# Side-chain changes in a minibinder against a bleomycin resistance protein

The starting design is a helical minibinder of 75 residues, modelled along a strand, a loop and a helix of its target, the bleomycin resistance protein from Pseudomonadota.

Target sequence: MASILDTNHTSFTVSDLDRSIAFFQEVLGFEVTSKAPRAPEVIERVTGIKGARVMIAYVRGPGHSIELIEYSGPDDRTGVRPRACDTGFCHLAYDVTGLDELIEASAVHGVTAEGEIITVDQGPNAGARIVYLRDRDGITFELIEKPA

Starting design: GKLTDEEFKKLFNEAYELVKKLDDEKFEKARKAANEYYKKFGYIHNDKNDVFLFILYMTIEKGVEIKDFKKFLGV

A model of the two together, with the target as the first chain:
Amino acid sequence: MASILDTNHTSFTVSDLDRSIAFFQEVLGFEVTSKAPRAPEVIERVTGIKGARVMIAYVRGPGHSIELIEYSGPDDRTGVRPRACDTGFCHLAYDVTGLDELIEASAVHGVTAEGEIITVDQGPNAGARIVYLRDRDGITFELIEKPA
Amino acid sequence: GKLTDEEFKKLFNEAYELVKKLDDEKFEKARKAANEYYKKFGYIHNDKNDVFLFILYMTIEKGVEIKDFKKFLGV
């Protein structure tokens, strides 16, 4: 019988691995659990991308681990920055405390508000605040601060 | 790639079986050796999957043979 057992990780391809690690570690408080290259032949076979070369890090946060991959090959790599309305877009959402502090610290790492901070003014979540933050690669975080 | 599909599959399975059977003491020896090998680069190897991928890297890219890992780890 086929079944899903657990969430293993979510992965993002990034342009600067150490910069991304620093944001997850220093702002979000995640733990770096591994960082190492992979044999190109392994990566080529797994991805089907000839010339693929990677450095991979894992950062452990609440829920599950995030895999961060910086490619150094092939040479024809491009950056994509899908908007929230573009097919294929995804984001991570986290429940947080200290939203203002997180926004300020995130900005030091180049992770900034994409739109406005929204305050929920009625209902069971009245007082909650929500913001989308986006890094230089277009990776998007939704931070949700519940009422005190 | 450098390897035929058959050669790659054989190496992959050998590395996997080696790591799968490591007890805690031998696993820690392998993990620490991987971290020491890469000390100047700051690489971190944490679990059996990391060690497995390190062994694949060393065998495919650096020419270390699986038998040498077995001898080092006493398996």
């Amino acid at each position: 019988m086929a079944s899903i057992l657990d969430t293993n990780h979510t992965s993002f391809t990034v342009s600067d691995l150490d910069r991304s690690i620093a944001f997850f570690q220093e702002v979000l408080g995640f733990e770096v659990t591994s960082k190492a290259p992979r044999a190109p032949e392994v990566i080529e076979r797994v991805t089907g991308i000839k010339g693929a070369r990677v450095m991979i890090a894992y950062v452990r946060g609440p829920g599950h681990s995030i895999e961060l991959i910086e490619y150094s090959g092939p040479d024809d790599r491009t950056g994509v920055r899908p908007r929230a309305c573009d097919t294929g877009f995804c984001h991570l959402a986290y429940d947080v405390t200290g939203l203002d502090e997180l926004i300020e610290a995130s900005a030091v790492h180049g992770v900034t508000a994409e739109g406005e901070i929204i305050t929920v003014d009625q209902g069971p979540n009245a007082g909650a605040r929500i913001v989308y933050l986006r890094d230089r690669d277009g990776i998007t975080f939704e931070l949700i601060e519940k009422p005190a | 790639g450098k390897l035929t599909d058959e050669e790659f599959k054989k190496l992959f399975n050998e590395a996997y079986e080696l790591v799968k059977k490591l007890d805690d003491e031998k696993f820690e020896k392998a993990r620490k050796a991987a971290n020491e090998y890469y000390k100047k680069f700051g690489y971190i190897h944490n679990d059996k999957n990391d060690v497995f991928l390190f062994i694949l890297y060393m065998t495919i890219e650096k020419g270390v043979e699986i038998k040498d890992f077995k001898k080092f780890l006493g398996v």

Near the binder's N-terminus, K2 and L3 make backbone hydrogen bonds to target E41, D5 forms a salt bridge with target R45, and F8 rests against target E41, V42 and R45. A binder loop carrying Y43, I44 and H45 follows the target strand from S34 to P37. From the binder's third helix, L53, Y57, I60 and E61 cover target P37 to E41.

All structures and effects described here are computed from models of the interface, and none is measured. Each step is made on, and compared with, the best design so far, called the template.

## 1. Position 56

Changing L to R at position 56 is expected to reduce affinity sharply. The leucine, in the third helix, only grazes target A39 and V42, yet with arginine the model finds no reliable placement for the binder. A long, charged side chain is probably hard to accommodate beside these small nonpolar residues.

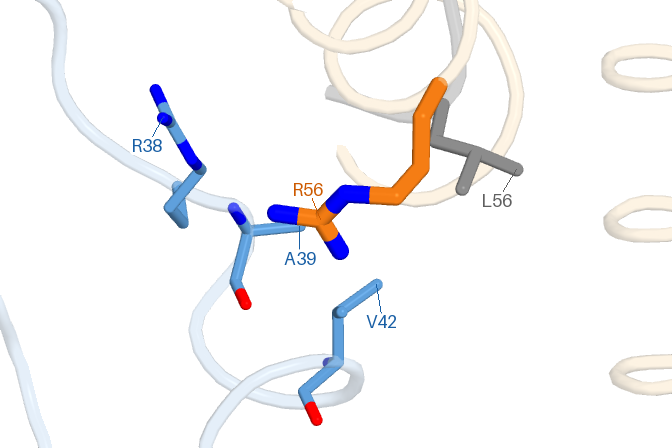
L to R at position 56, laid onto the template's pose near target R38, A39 and V42, with the old side chain gray, the new one orange and target residues blue. Throughout, dashed lines are the polar contacts of just the one model drawn; the discussion ignores those that don't recur across predictions.

## 2. Positions 1 and 61

G to N at position 1, together with E to K at position 61, comes out behind in the prediction. In the template, G1 brushes target E41 and E44, while E61 lies against target A39 and P40. The variant's pose is uncertain, so the loss cannot be traced to either the enlarged terminus or the reversed charge.

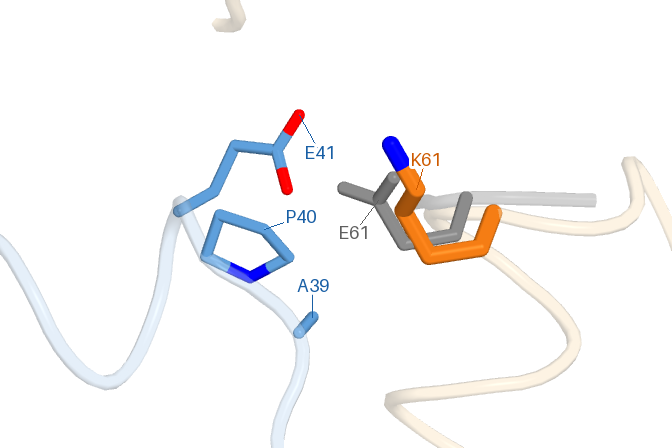
E to K at position 61, with target A39, P40 and E41.

## 3. Position 43

With Y to F at position 43, the binder is less likely to bind, by the model. The tyrosine reaches from its loop to target A36, P37 and M55, whereas phenylalanine keeps only a faint contact with target K35. The two differ by just a hydroxyl, which may help hold the ring over this patch.

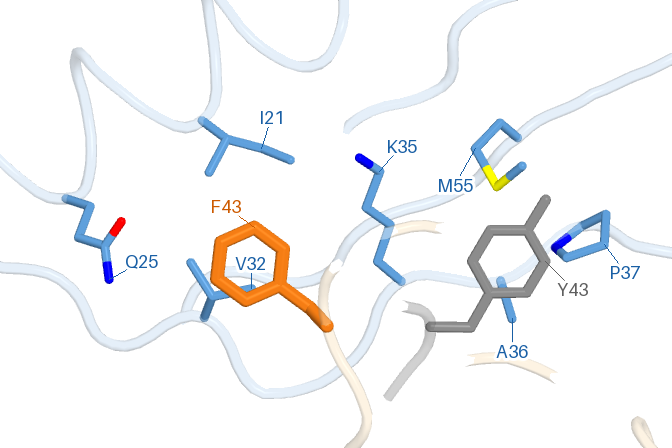
Y to F at position 43, with target residues including K35, A36, P37 and M55.

## 4. Position 57

Y to V at position 57 is predicted to be very harmful. The tyrosine spans target P37, R38 and A39, where the strand runs into the loop, and without it the binder has no dependable pose. Valine is presumably too short to cover that stretch, and its branched shape is also less suited to a helix.

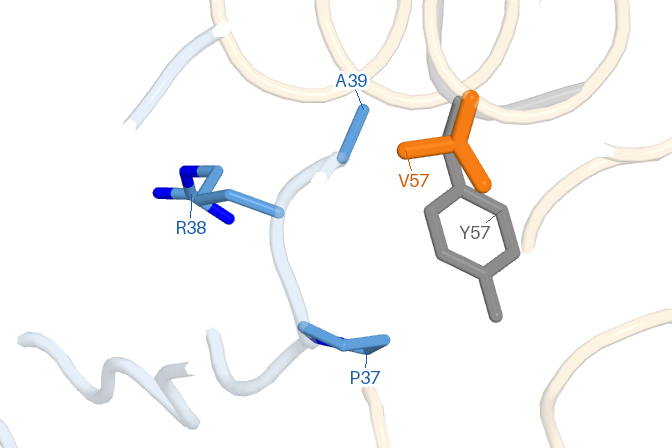
Y to V at position 57, laid onto the template's pose beside target P37, R38 and A39.

## 5. Position 1

The prediction puts G to Y at position 1 far behind. Glycine makes only glancing contact with target E41 and E44, but the tyrosine variant cannot be placed with confidence. A side chain here may crowd the neighboring binder backbone, which hydrogen-bonds to the target helix.

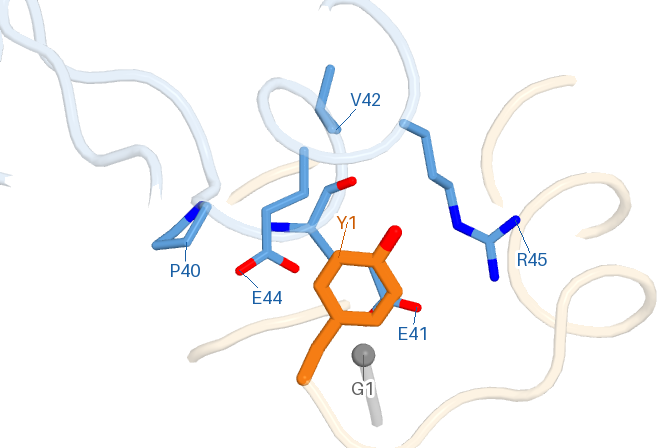
G to Y at position 1, laid onto the template's pose near target E41, E44 and R45.

## 6. Position 8

F to E at position 8 makes binding much less likely, by the model. The phenylalanine, in the first helix, lies across target E41, V42 and R45, and with glutamate no convincing pose remains. Despite its charges, this patch probably calls for a nonpolar partner, since valine and the carbon stems of glutamate and arginine offer a surface for a ring.

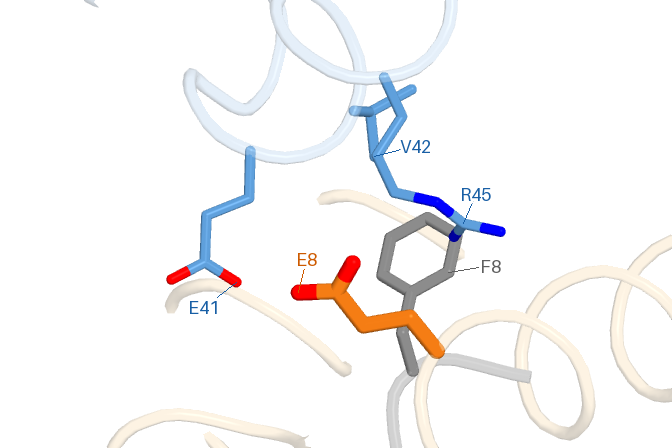
F to E at position 8, with target E41, V42 and R45.

## 7. Position 61

A large loss of affinity is expected from E to I at position 61. The glutamate leans on target A39 and P40, while the isoleucine variant has no well-defined pose. Nonpolar neighbors might seem to invite isoleucine, but a flexible side chain with a water-friendly tip may suit this spot better.

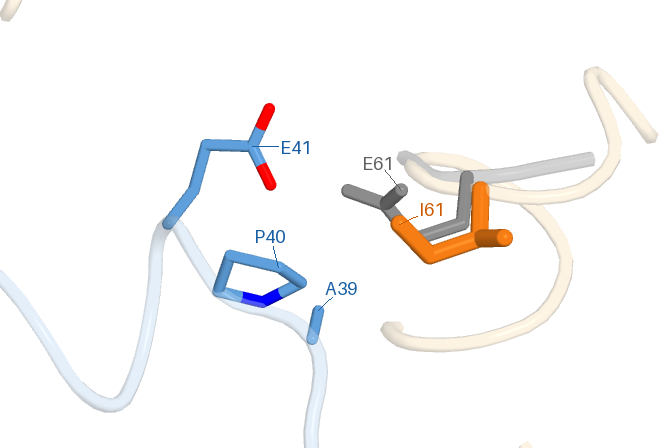
E to I at position 61, with target A39, P40 and E41.

## 8. Position 45

H to F at position 45 is predicted to be helpful, and the variant becomes the template. Both rings sit against target A36, so the binder gains no new partner here. The likely advantage is chemical: a wholly nonpolar ring matches alanine's methyl group better than a polar imidazole does.

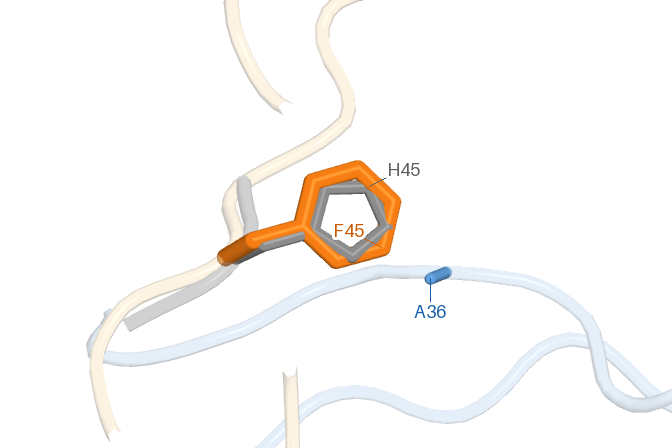
H to F at position 45, with target A36.

## 9. Position 8

F to Y at position 8 comes out behind in the prediction, and phenylalanine stays. Tyrosine still meets target E41 and R45 but loses V42. The added hydroxyl may shift the ring away from the most hydrophobic part of the patch.

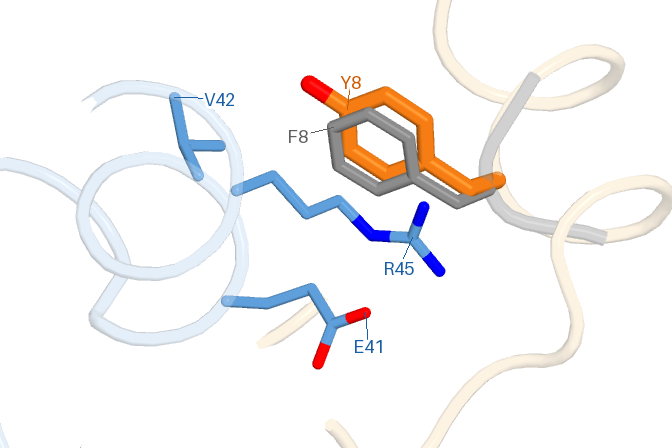
F to Y at position 8, with target E41, V42 and R45.

## 10. Positions 3 and 5

Combining L to M at position 3 with D to I at position 5 is expected to reduce affinity greatly. In the template, L3 rests on target E41 and hydrogen-bonds through its backbone to E41 and R45, while D5 pairs with target R45. The variant's placement is unreliable. Isoleucine cannot form the salt bridge, but this step does not separate that loss from the effect of methionine.

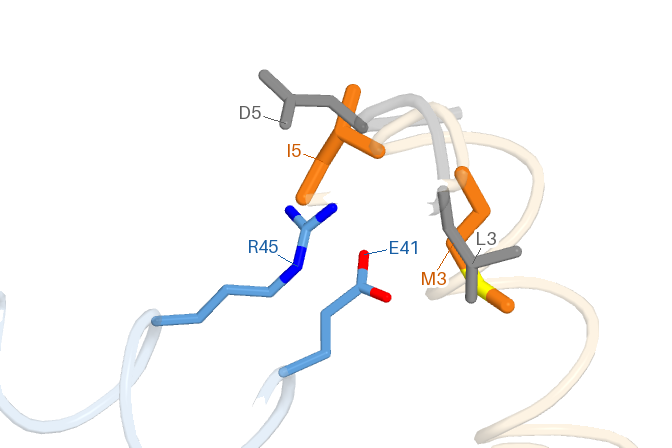
L to M at position 3 and D to I at position 5, with target E41 and R45.

## 11. Position 20

K to E at position 20 is predicted to be harmless but no improvement, so the template keeps lysine. Neither side chain, in the first helix, makes lasting contact with the target, which probably explains why reversing the charge matters so little.

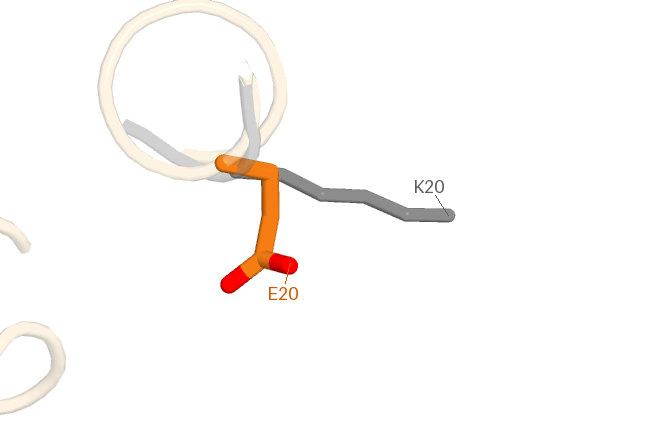
K to E at position 20, with no target residue near enough to be drawn.

## 12. Position 73

With L to F at position 73, the design comes out far ahead in the prediction and becomes the template. Neither residue, in the fourth helix, steadily touches the target. Elsewhere, binder N46 gains contact with target T33, while binder F45 leaves target A36 and binder E61 leaves target A39. These shifts do not explain so large a gain, though the bigger ring may improve the binder's internal packing.

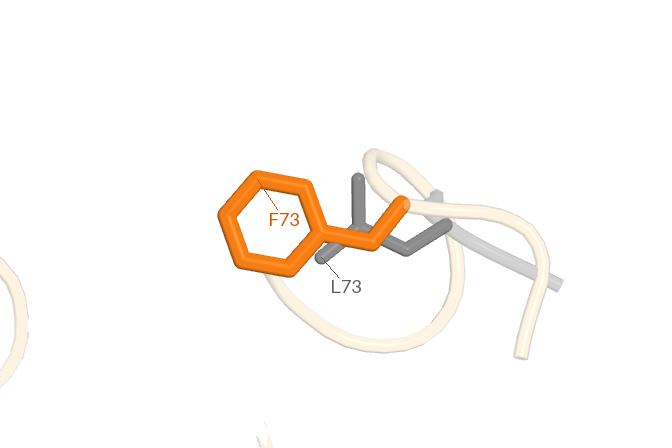
L to F at position 73, with the old binder laid onto the new pose and no target residue near enough to be drawn.

## 13. Positions 1 and 56

G to S at position 1 and L to I at position 56 together leave the binder less likely to bind, by the model. In the current template, G1 makes a backbone hydrogen bond to target E44, whereas serine merely skims target E41. Isoleucine, like leucine, lightly touches target A39 and V42. Binder F12 gains contact with target V42, but binder K2 loses its backbone bond to target E41. The disturbed terminus is a plausible cause, although neither change is isolated.

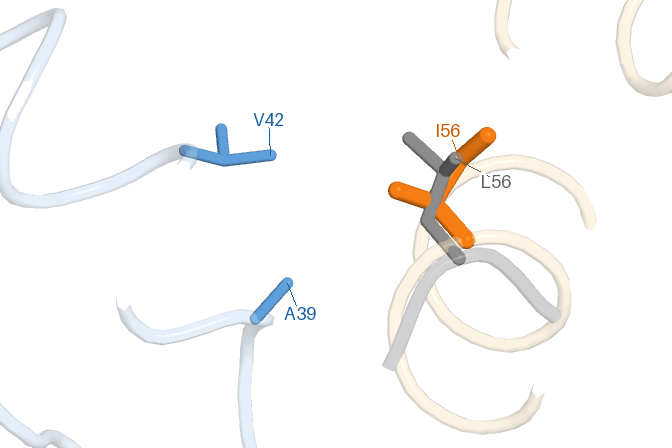
L to I at position 56, with target A39 and V42.

## 14. Position 3

On its own, L to M at position 3 is predicted to be harmful. Leucine has both a close contact and a backbone hydrogen bond with target E41, and methionine holds neither. Binder I60 also loses touch with that glutamate. Leucine's compact, branched shape may seat the terminal loop better than a more flexible chain.

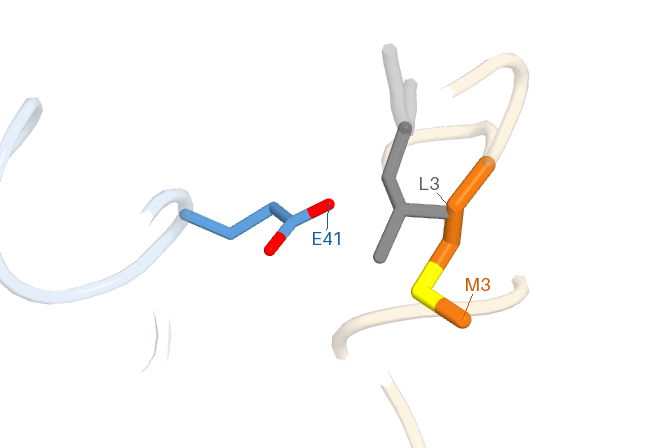
L to M at position 3, with target E41.

## 15. Positions 41 and 53

F to K at position 41, paired with L to F at position 53, is expected to enhance affinity, and both changes enter the template. Binder position 41, in the second helix, has no persistent target contact before or after. F53 lies against target R38, as leucine did, and an aromatic face often suits arginine's flat, charged end. Binder I44 gains contact with target K35, F45 returns to target A36, and D50 forms a hydrogen bond to target S34, while N46 leaves target T33. The credit belongs to the pair, since neither change is tried alone.

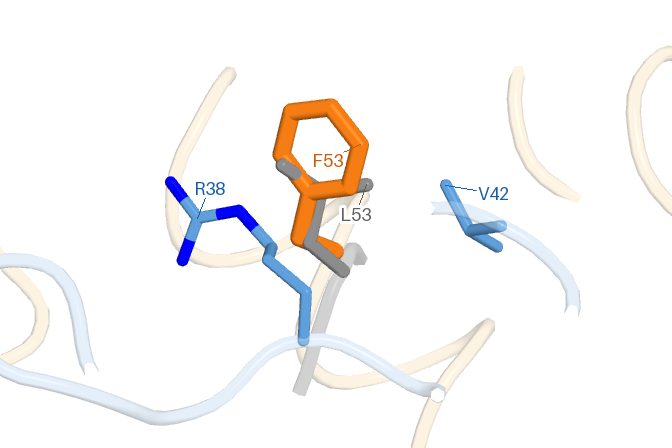
L to F at position 53, with target R38 and V42.

## 16. Position 44

I to D at position 44 falls far behind in the prediction. Isoleucine fits against target V32, S34 and K35, and its backbone hydrogen-bonds to that of K35. Aspartate keeps only the backbone bond, and a renewed contact between binder N46 and target T33 does not compensate. The strand appears to need nonpolar cover as well as backbone pairing.

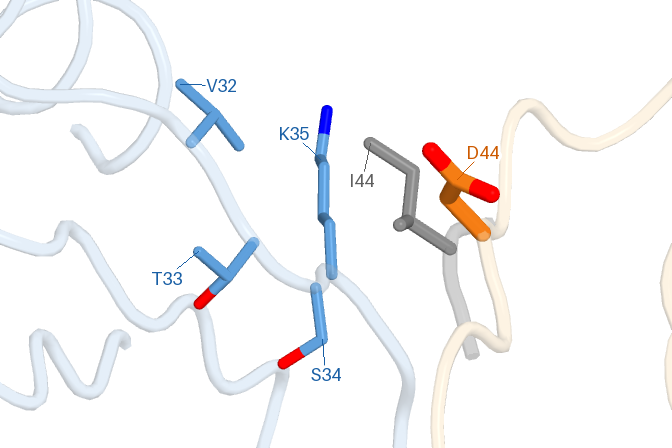
I to D at position 44, with target V32, T33, S34 and K35.

## 17. Position 3

Affinity is expected to drop with L to K at position 3. Lysine still lies against target E41 but forms no salt bridge with it, and the backbone bond that L3 makes to target R45 in this template disappears. Binder K2 gains a salt bridge with target E44 and binder F54 reaches target P37, while binder I44 loses target V32 and K35. As with methionine, a long, flexible side chain seems to position the loop less well.

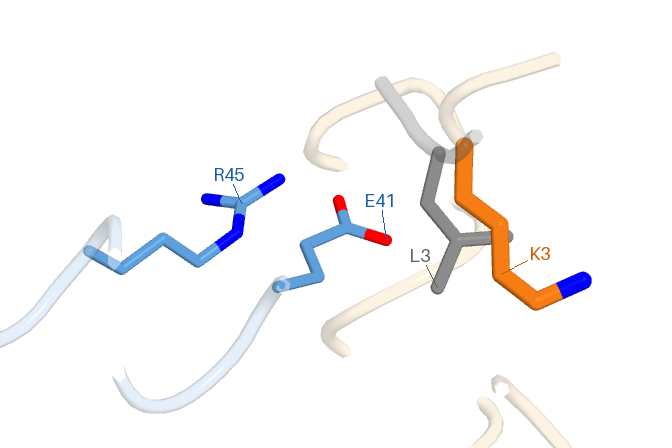
L to K at position 3, with target E41 and R45.

## 18. Position 43

Y to E at position 43 makes the binder far less likely to bind, by the model. Glutamate touches the same target residues as tyrosine, A36, P37 and M55, but probably pays a penalty for bringing a charge onto that nonpolar patch. Binder I44 also loses target K35, and binder D50 loses its bond to target S34. Together with the phenylalanine result, this suggests that both tyrosine's ring and its hydroxyl matter.

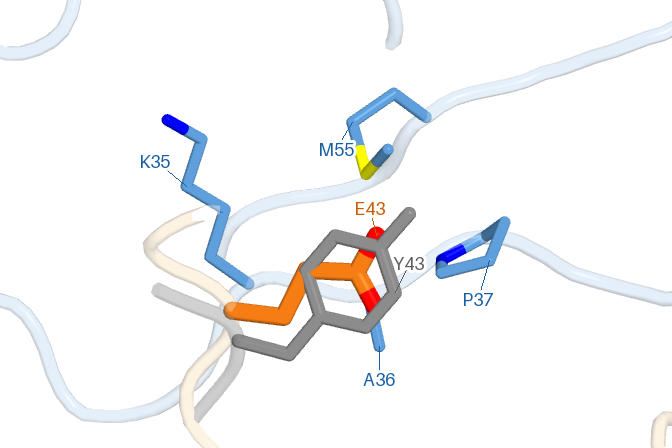
Y to E at position 43, with target K35, A36, P37 and M55.

## 19. Positions 8 and 54

F to L at position 8 with F to M at position 54 is predicted to be strongly harmful, and the template stands. Of target E41, V42 and R45, leucine retains only R45, although binder F12 now meets V42. Position 54 has no steady target contact with either side chain. Binder D50 loses its bond to target S34, and binder Y57 loses target A39. Reduced coverage at position 8 may be responsible, but so may altered packing within the binder at position 54.

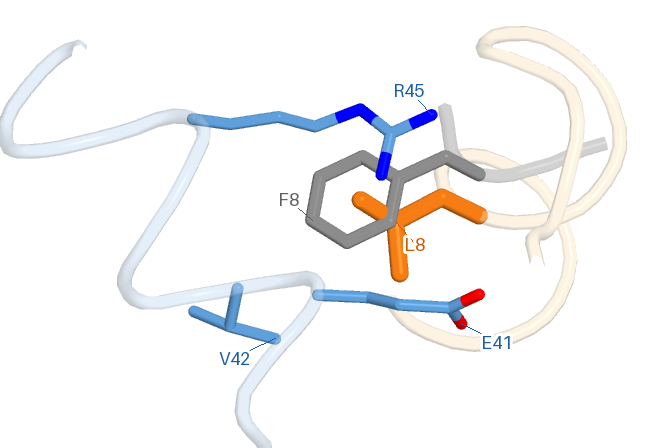
F to L at position 8, with target E41, V42 and R45.

## What the target asks of a binder

The best design is the template from step 15, which differs from the start by K41, F45, F53 and F73. It comes out far ahead of the start in the prediction, and its interface is modelled with confidence.

Final design: GKLTDEEFKKLFNEAYELVKKLDDEKFEKARKAANEYYKKKGYIFNDKNDVFFFILYMTIEKGVEIKDFKKFFGV

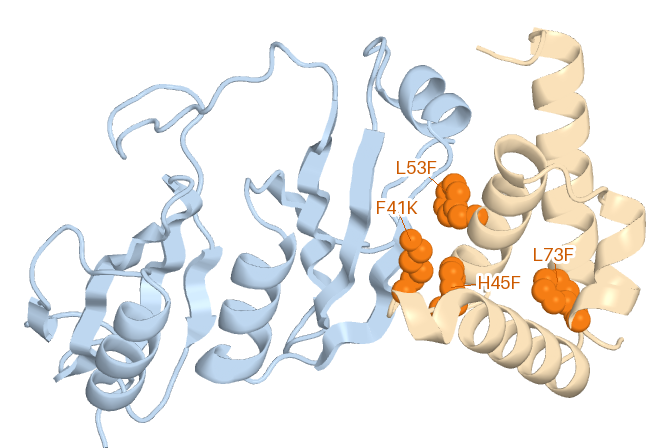
The final complex, with the target pale blue, the binder pale orange and the side chains that differ from the start as orange spheres.

Along the target strand, the predictions favor uncharged, largely nonpolar cover from the binder loop: Y43 over target A36, P37 and M55, I44 over target V32, S34 and K35, and F45 over target A36. Backbone pairing with target K35 and a hydrogen bond from binder D50 to target S34 accompany that cover.

Across target P37 to V42, they favor keeping binder Y57, L56 and E61, with I60 alongside. Binder F53 meets target R38, though its predicted benefit is shared with K41. On the target helix, they favor phenylalanine at binder position 8, leucine at 3 and glycine at 1, with D5 retained as the partner of target R45. Away from the interface, phenylalanine is preferred at position 73.

The predictions argue against charges at binder positions 8, 43, 44 and 56, a small side chain at 57, isoleucine at 61 and bulk at 1. Even close substitutes at positions 3, 8 and 43 come out behind, so these sites appear to need a particular shape as well as the appropriate chemistry.